The binder covers a largely helical surface of a globin from Marimonas arenosa, a stretch rich in methionines and aromatic side chains, with charged residues around it. The starting design is a 90-residue minibinder.

Target sequence (possibly one domain of the protein): MSMHFNGRLNNCLGKVYACRHEIVDRFYELLFEERPDVKDMFTGDFHKQKEMFSMMIAMLARATATGQGAAEMGNQIREQHEGLDIEPELFIRSGVLLRQAFVDVLGDQIGDFEKVLLTESIGRLTAAAAGRQPCLSAGSDAKNADGGTEG

Starting binder: NKLYDEVQFLKKILKKFPGAGAKFLIEFLEDSLEILDEIEEEEDEEEEEEDIEEIEITIFFAIDFLNFYKKYGDKFGDDFNFFKFFKPEK

Predicted structure:
Amino acid sequence: MSMHFNGRLNNCLGKVYACRHEIVDRFYELLFEERPDVKDMFTGDFHKQKEMFSMMIAMLARATATGQGAAEMGNQIREQHEGLDIEPELFIRSGVLLRQAFVDVLGDQIGDFEKVLLTESIGRLTAAAAGRQPCLSAGSDAKNADGGTEG
Amino acid sequence: NKLYDEVQFLKKILKKFPGAGAKFLIEFLEDSLEILDEIEEEEDEEEEEEDIEEIEITIFFAIDFLNFYKKYGDKFGDDFNFFKFFKPEK
């Protein structure tokens, strides 16, 4: 029904904001299960770290709602980690785990369209953080190569 | 308009903060002001209520951000690094 169209972005933002702390907790569970070695990065300041991450999640939800800003947030993440020997794949894997945390916590509260929007925003965020170019080309590039204009 | 005044107040406060986090929040609050400027033109009461909810969530987020600074920041923007998630050291 058109509820997706009329309230789609508000539903995404409000649901993520309400559950942001649970999403953070789930994300770190997934991260430390996959990469126990990174747990040492989050010693005595871990409570502060989780609060910072919950605010980044809220920013990401707002950027998802507007379709703007995720890559710029990723650029800030990249700049703040320069010289720290963080492997770029850690940012990419973190994005995969963050998406899984959203799905695990929100479950049926988000629909397929909201999942696509979140996936795209996380992709822009983590590609920028890793120093990579996100691929945003429309599928029409293939059609333009073959036949030019299609009606 | 109470929401308009609150958004403007929070925007003024956040302008005193250095760093990208505050800049993103200021942009979000500016978007909220644009929505509030147009809210009288909305024909659908459900659409208006959804816009108000979005603005209220943005206000809550701005307040959470300021509370984070109050809780953890001794100096605004000195060594505070909002987007540093790995090896936060300080």

All structures and binding outcomes here are computed predictions, with nothing measured. Each trial makes replacements in the reference, the best binder so far, and is compared with it.

## Trial 1

What happens when the starting binder takes E54I in helix 3 and F83L in its C-terminal loop?

Result: The pair is predicted to diminish binding and is dropped. The pose shifts, and binder position 54 trades a salt bridge with target R62 for packing against target R8. Binder F83 lay among target M56, M59, M73, Q76 and I77, whereas the smaller leucine reaches only Q76. Either loss could matter.

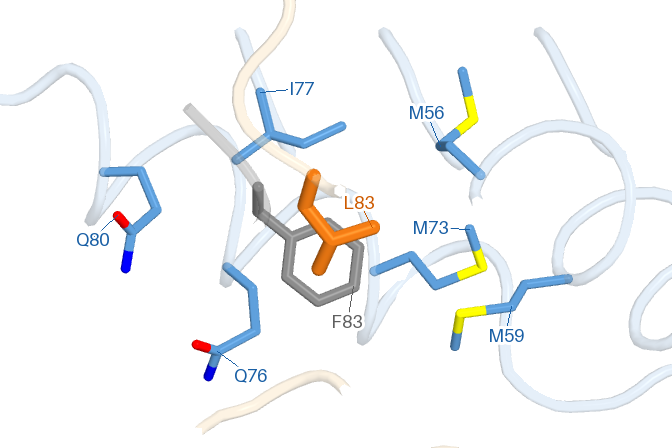
F83L is shown near target M56, M73 and Q76, with the old side chain gray, the new one orange and target residues blue. Each close-up shows one of several predicted models, with close polar atoms joined by dashes; the text follows the consensus of the predictions, so the two can differ.

## Trial 2

How does the binder's loop respond to F80K and F85I?

Result: Together they are predicted to boost binding, making this the reference. Binder F80 only grazed the target, while K80 forms a backbone hydrogen bond to target Q80, as binder F83 and K84 now do too. Binder I85 keeps the phenylalanine's packing against target F53, M56, I77 and H81. A better-seated loop may explain the gain.

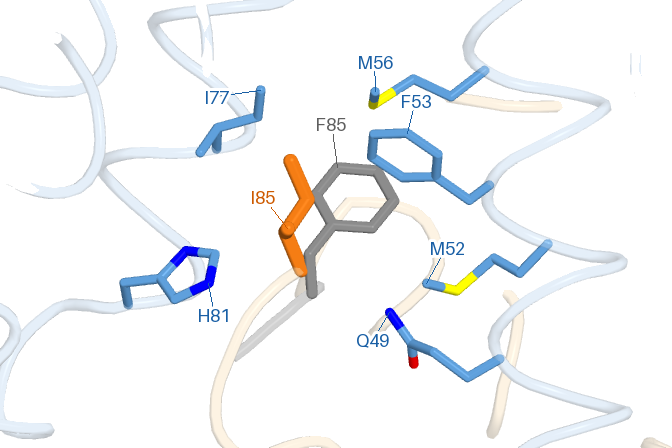
F85I is shown with target F53, M56, I77 and H81.

## Trial 3

What if two binder phenylalanines become serines, through F60S and F82S?

Result: Predicted binding is greatly diminished, so the reference stays. Binder S60 still meets target Y17, but S82 gives up the ring's packing against target M52, M55 and M59, and the loop's backbone bonds to target Q80 disappear. A small polar side chain probably cannot cover those methionines.

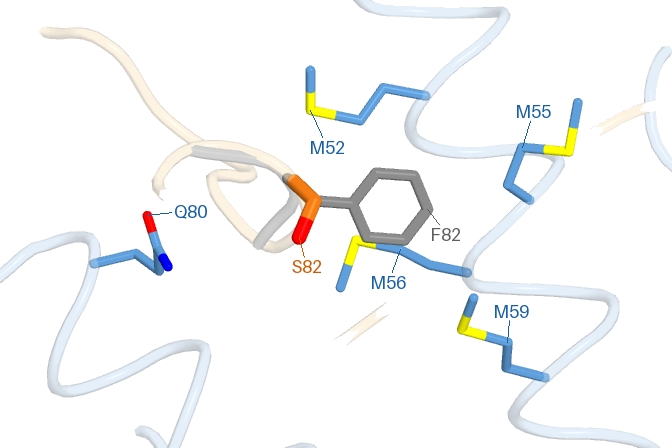
F82S is shown with target M52, M55 and M59.

## Trial 4

Where do I57V in helix 3 and D78I in the loop leave the binder?

Result: Binding is predicted to stay about level, and neither is kept. Binder position 57 moves from target M3 to Y17, while position 78 loses its salt bridge to target K48. That bridge may be dispensable, unless the effects cancel.

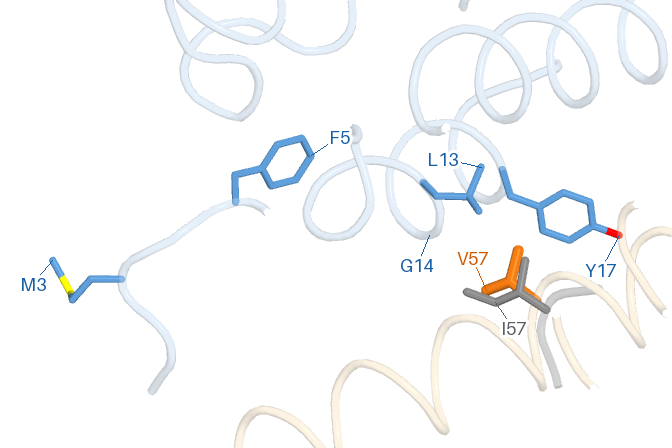
I57V is shown with target M3, L13 and Y17.

## Trial 5

What follows from combining K71A in helix 3 with F83L?

Result: The combination is predicted to diminish binding sharply and is set aside. Binder K71 paired with target E51, and binder F83 filled the hydrophobic patch around target M56 and M73. The variant has no reliably predicted placement, so its contacts cannot tell us which loss matters more.

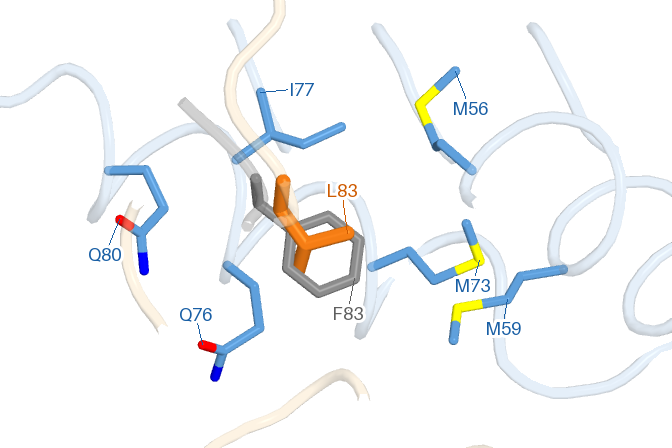
F83L is shown with target M56, M59, M73 and I77.

## Trial 6

How do F28L in helix 2 and I57Y in helix 3 fare?

Result: They are predicted to diminish binding greatly, and the reference holds. Binder L28 keeps the phenylalanine's contact with target R62 but loses M59. Binder Y57 meets target L13 instead of M3, and binder F61 loses its packing on target Y17. A smaller side chain on one helix and a bulkier one on the other may unsettle their fit.

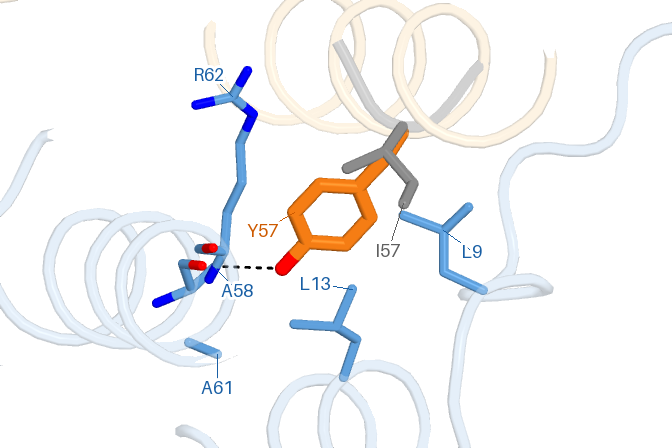
I57Y is shown near target L13, A58 and R62, with the old binder laid onto the new pose.

## Trial 7

What comes of placing F82S and F83D side by side in the loop?

Result: Predicted binding is severely diminished, and both are discarded. The two binder rings covered target M52, M55, M56, M59 and M73; without them, no dependable binding arrangement emerges. A hydroxyl and a carboxylate are likely poor partners for so nonpolar a surface.

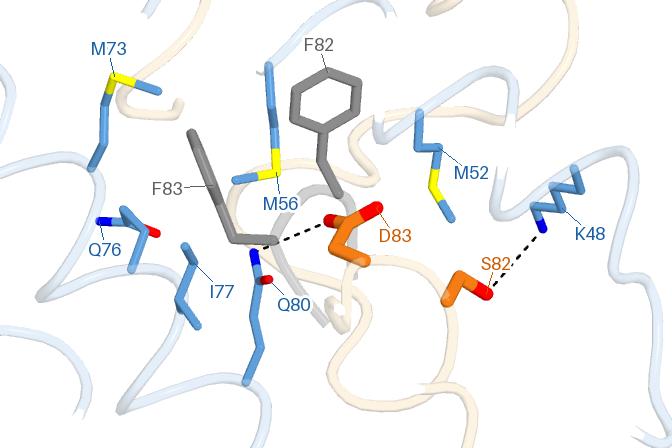
F83D and F82S are shown with target M52, M56, M73 and I77.

## Trial 8

What do A20P in helix 2 and D51I in helix 3 bring?

Result: A boost in binding is predicted, and the reference takes both. Binder P20 rests against target Q76, as alanine did. Binder position 51 exchanges a salt bridge with target R8 for packing against target F5, and binder F82 and P88 gain target M56 and M41, respectively. Added nonpolar contact may be responsible, though neither replacement is tested alone.

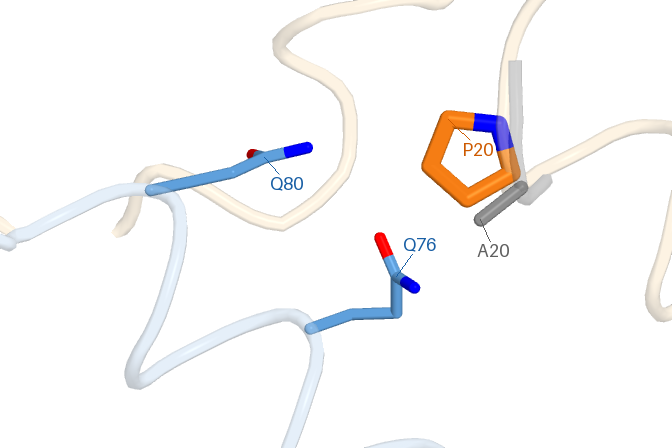
A20P is shown with target Q76 and Q80.

## Trial 9

What do two arginines, F76R and E89R, do for the loop?

Result: Predicted binding is essentially unchanged, so the reference remains. Binder position 76 loses its packing on target K48 and M52. Position 89, previously without a steady partner, forms salt bridges with target D37 and E87 but approaches the like charge of target R35. Gains and losses may balance.

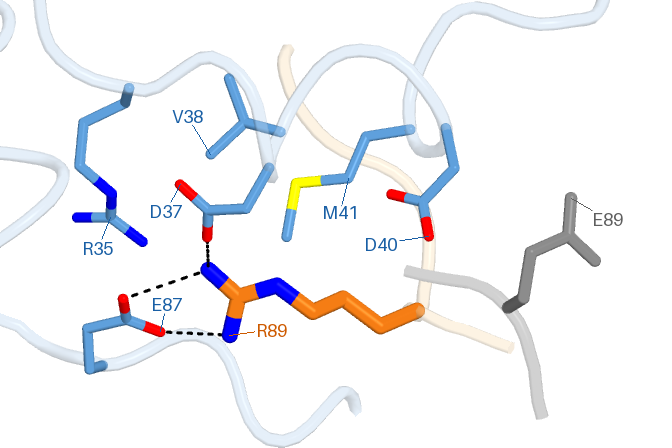
E89R is shown near target R35, D37 and E87, with the old binder laid onto the new pose.

## Trial 10

How does helix 3 take two leucines, E54L and I57L?

Result: These are predicted to diminish binding and go no further. Binder L54 touches target F5 and R62 but cannot form the glutamate's salt bridge to R62. Binder L57 keeps target L13 but loses Y17, and binder F61 leaves target M55 and M59. As in trial 1, losing the charge at 54 may contribute.

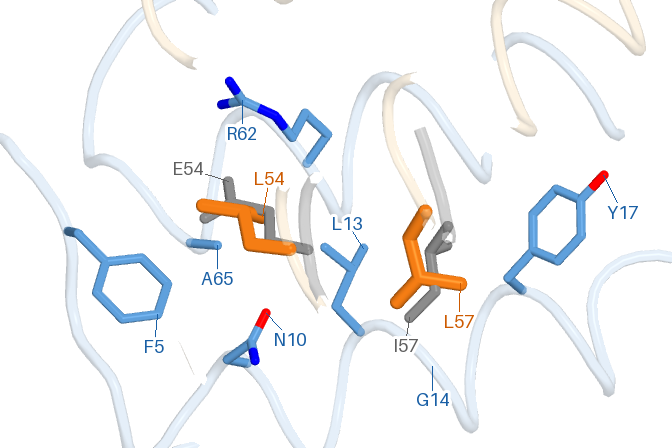
E54L and I57L are shown with target F5, L13, Y17 and R62.

## Trial 11

What is the effect of E53L in helix 3 alongside F83M?

Result: Binding is predicted to diminish, leaving the reference in place. Binder position 53 has no steady target partner before or after. Binder M83 keeps much of the ring's packing but loses target M59 and the backbone bond to target Q80. This points toward position 83, where a flexible chain may fit less firmly than a ring.

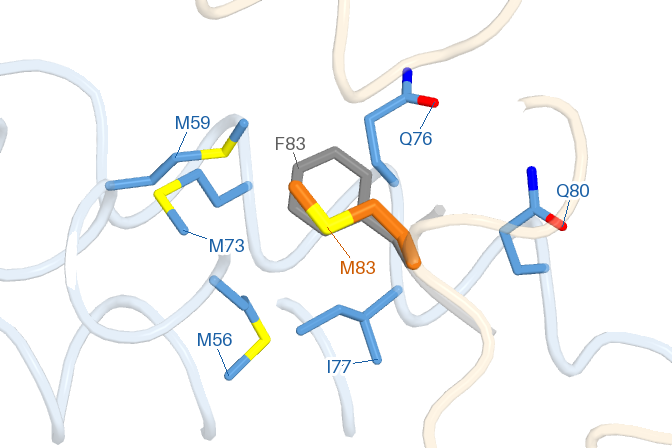
F83M is shown with target M56, M59, M73 and Q80.

## Trial 12

What about D31E in helix 2 with N81P in the loop?

Result: The prediction is diminished binding, and neither is retained. Binder position 31 exchanges contact with target H4 for a salt bridge to R62, and binder P81 gains packing on target M52. However, binder K80 and F83 lose their backbone bonds to target Q80, perhaps because proline restricts the loop's shape.

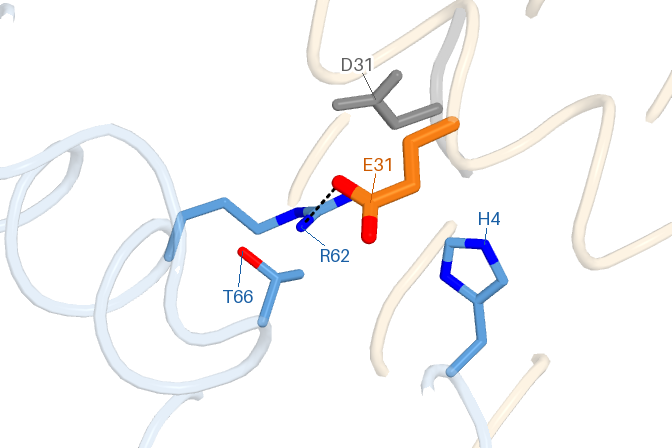
D31E is shown with target H4, R62 and T66.

## Trial 13

What happens when neighbouring rings in helix 3 are replaced, through F60S and F61L?

Result: This pair is predicted to boost binding and becomes the reference. Binder S60 still touches target Y17, while L61 keeps target M55, A58 and M59 and adds Y17. Binder F28 gains target A63, and binder D31 and I35 reach target R8. Less bulk may let the helices settle better. F60S also appeared in trial 3, which casts suspicion there on F82S.

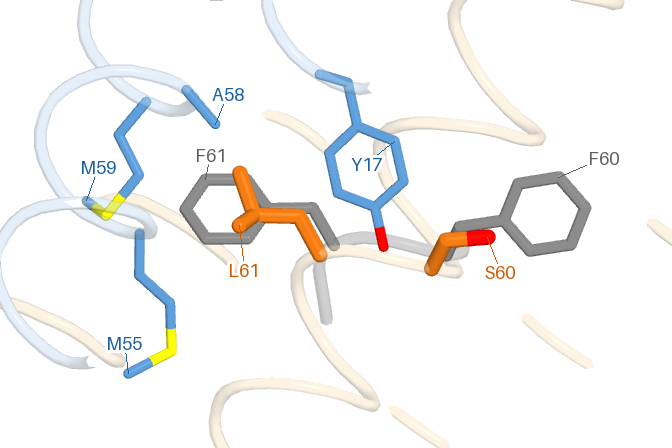
F61L and F60S are shown with target Y17, M55, A58 and M59.

## Trial 14

How does the loop fare with F83L and F86D?

Result: They are predicted to diminish binding and are left behind. Binder L83 keeps target M56 and I77 but loses M73 and Q76. Binder F86 sat among target V38, M41, F42, H81, I86, L90 and F91, whereas aspartate only skims the surface, probably because burying its charge is costly. Neighbouring binder I85 loses packing too.

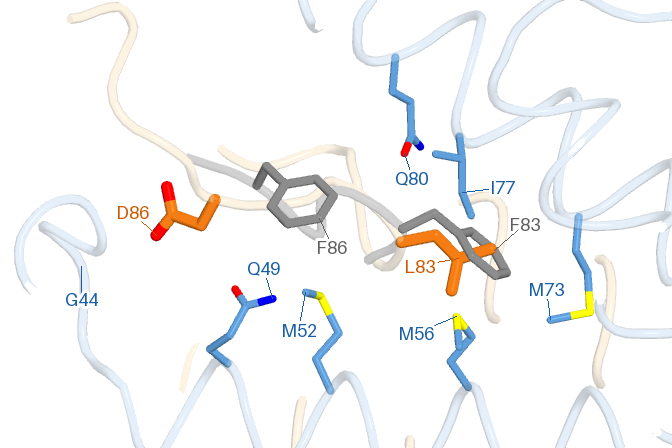
F86D and F83L are shown with target G44, Q49, M56 and I77.

## Trial 15

What changes when D31E is paired with K87N in the loop?

Result: Little change in binding is predicted, and the reference stands. Binder E31 keeps the aspartate's salt bridge to target R62 but not the one to R8. Binder N87 loses the lysine's hydrogen bonds to target M41 and Q49. These polar links appear to contribute little.

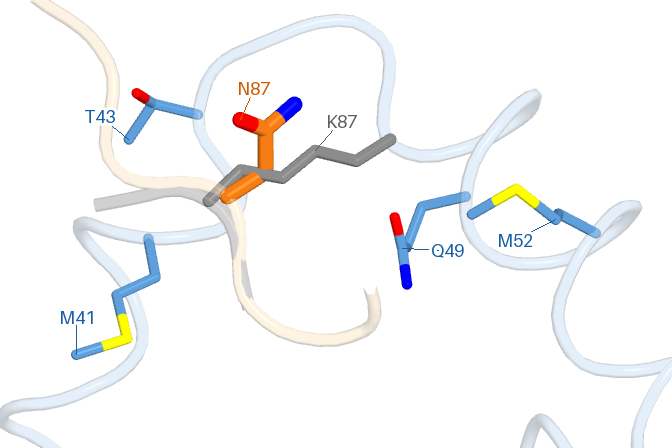
K87N is shown with target M41, T43 and Q49.

## Trial 16

What do F68Y in helix 3 and I85L in the loop do?

Result: Predicted binding holds about steady, and neither is adopted. Binder Y68 covers target K48, E51, M52 and M55, just as phenylalanine did. Binder L85 preserves the isoleucine's contacts and adds target M56. Both sites seem to tolerate similar side chains.

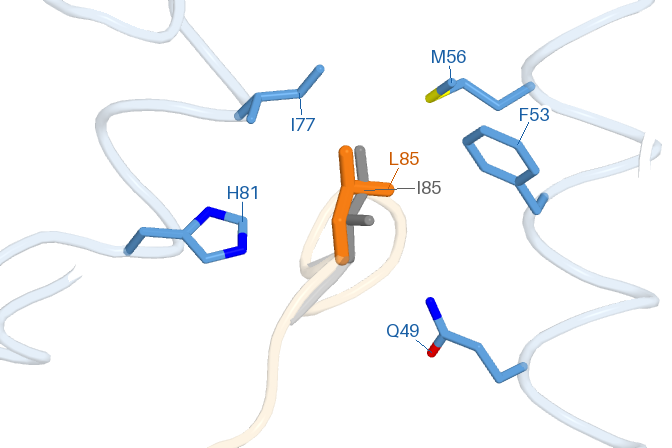
I85L is shown with target F53, M56, I77 and H81.

## Trial 17

What results from L61F together with F83M?

Result: Binding is predicted to diminish greatly, so the reference is kept. Binder F61 packs against the same target residues as leucine, but binder F28 loses target A63, and binder D31 loses its salt bridges to target R8 and R62. Binder M83 again lacks the backbone bond to target Q80. The restored bulk at 61 may displace helix 2, compounding the loop change.

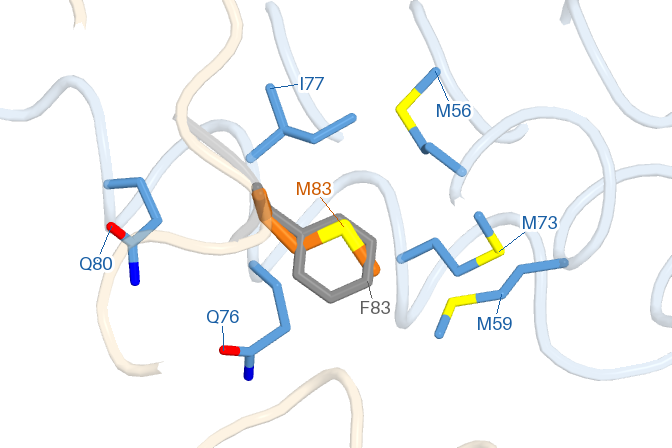
F83M is shown with target M56, M73, I77 and Q80.

## What this target wants

The best design comes from trial 13 and carries A20P, D51I, F60S, F61L, F80K and F85I. Its modelled interface is confident, and it is predicted to bind far better than the start.

Final binder: NKLYDEVQFLKKILKKFPGPGAKFLIEFLEDSLEILDEIEEEEDEEEEEEIIEEIEITISLAIDFLNFYKKYGDKFGDDKNFFKIFKPEK

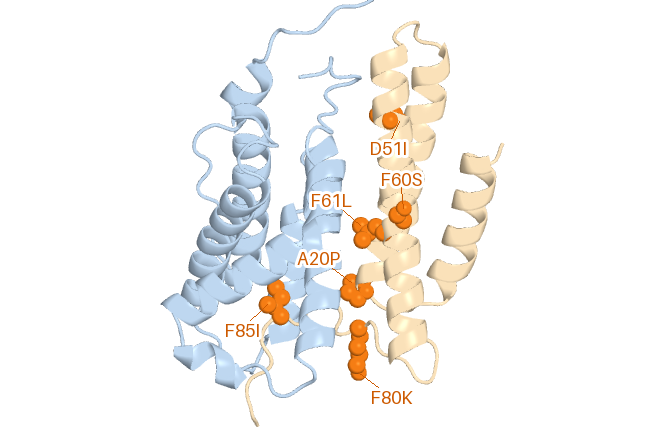
The whole final complex is shown with the target pale blue, the binder pale orange and side chains that differ from the start as orange spheres.

The predictions favor a binder loop with phenylalanines at 82, 83 and 86, covering the target's methionines and the pocket around target F42 and F91. Isoleucine or leucine suits binder position 85, and the loop's backbone should remain able to bond with target Q49, Q80 and H81.

On the binder's helices, they favor F28 against target M59 and R62, serine and leucine together at 60 and 61 beside target Y17, an aromatic ring at 68 over target M55, and glutamate at 54 facing target R62.

They disfavor small polar or charged side chains at binder positions 82, 83 and 86, and even leucine or methionine at 83. Proline at 81, tyrosine at 57 and alanine at 71 also warrant caution. Because every replacement came with a partner, these preferences for single positions remain inferences.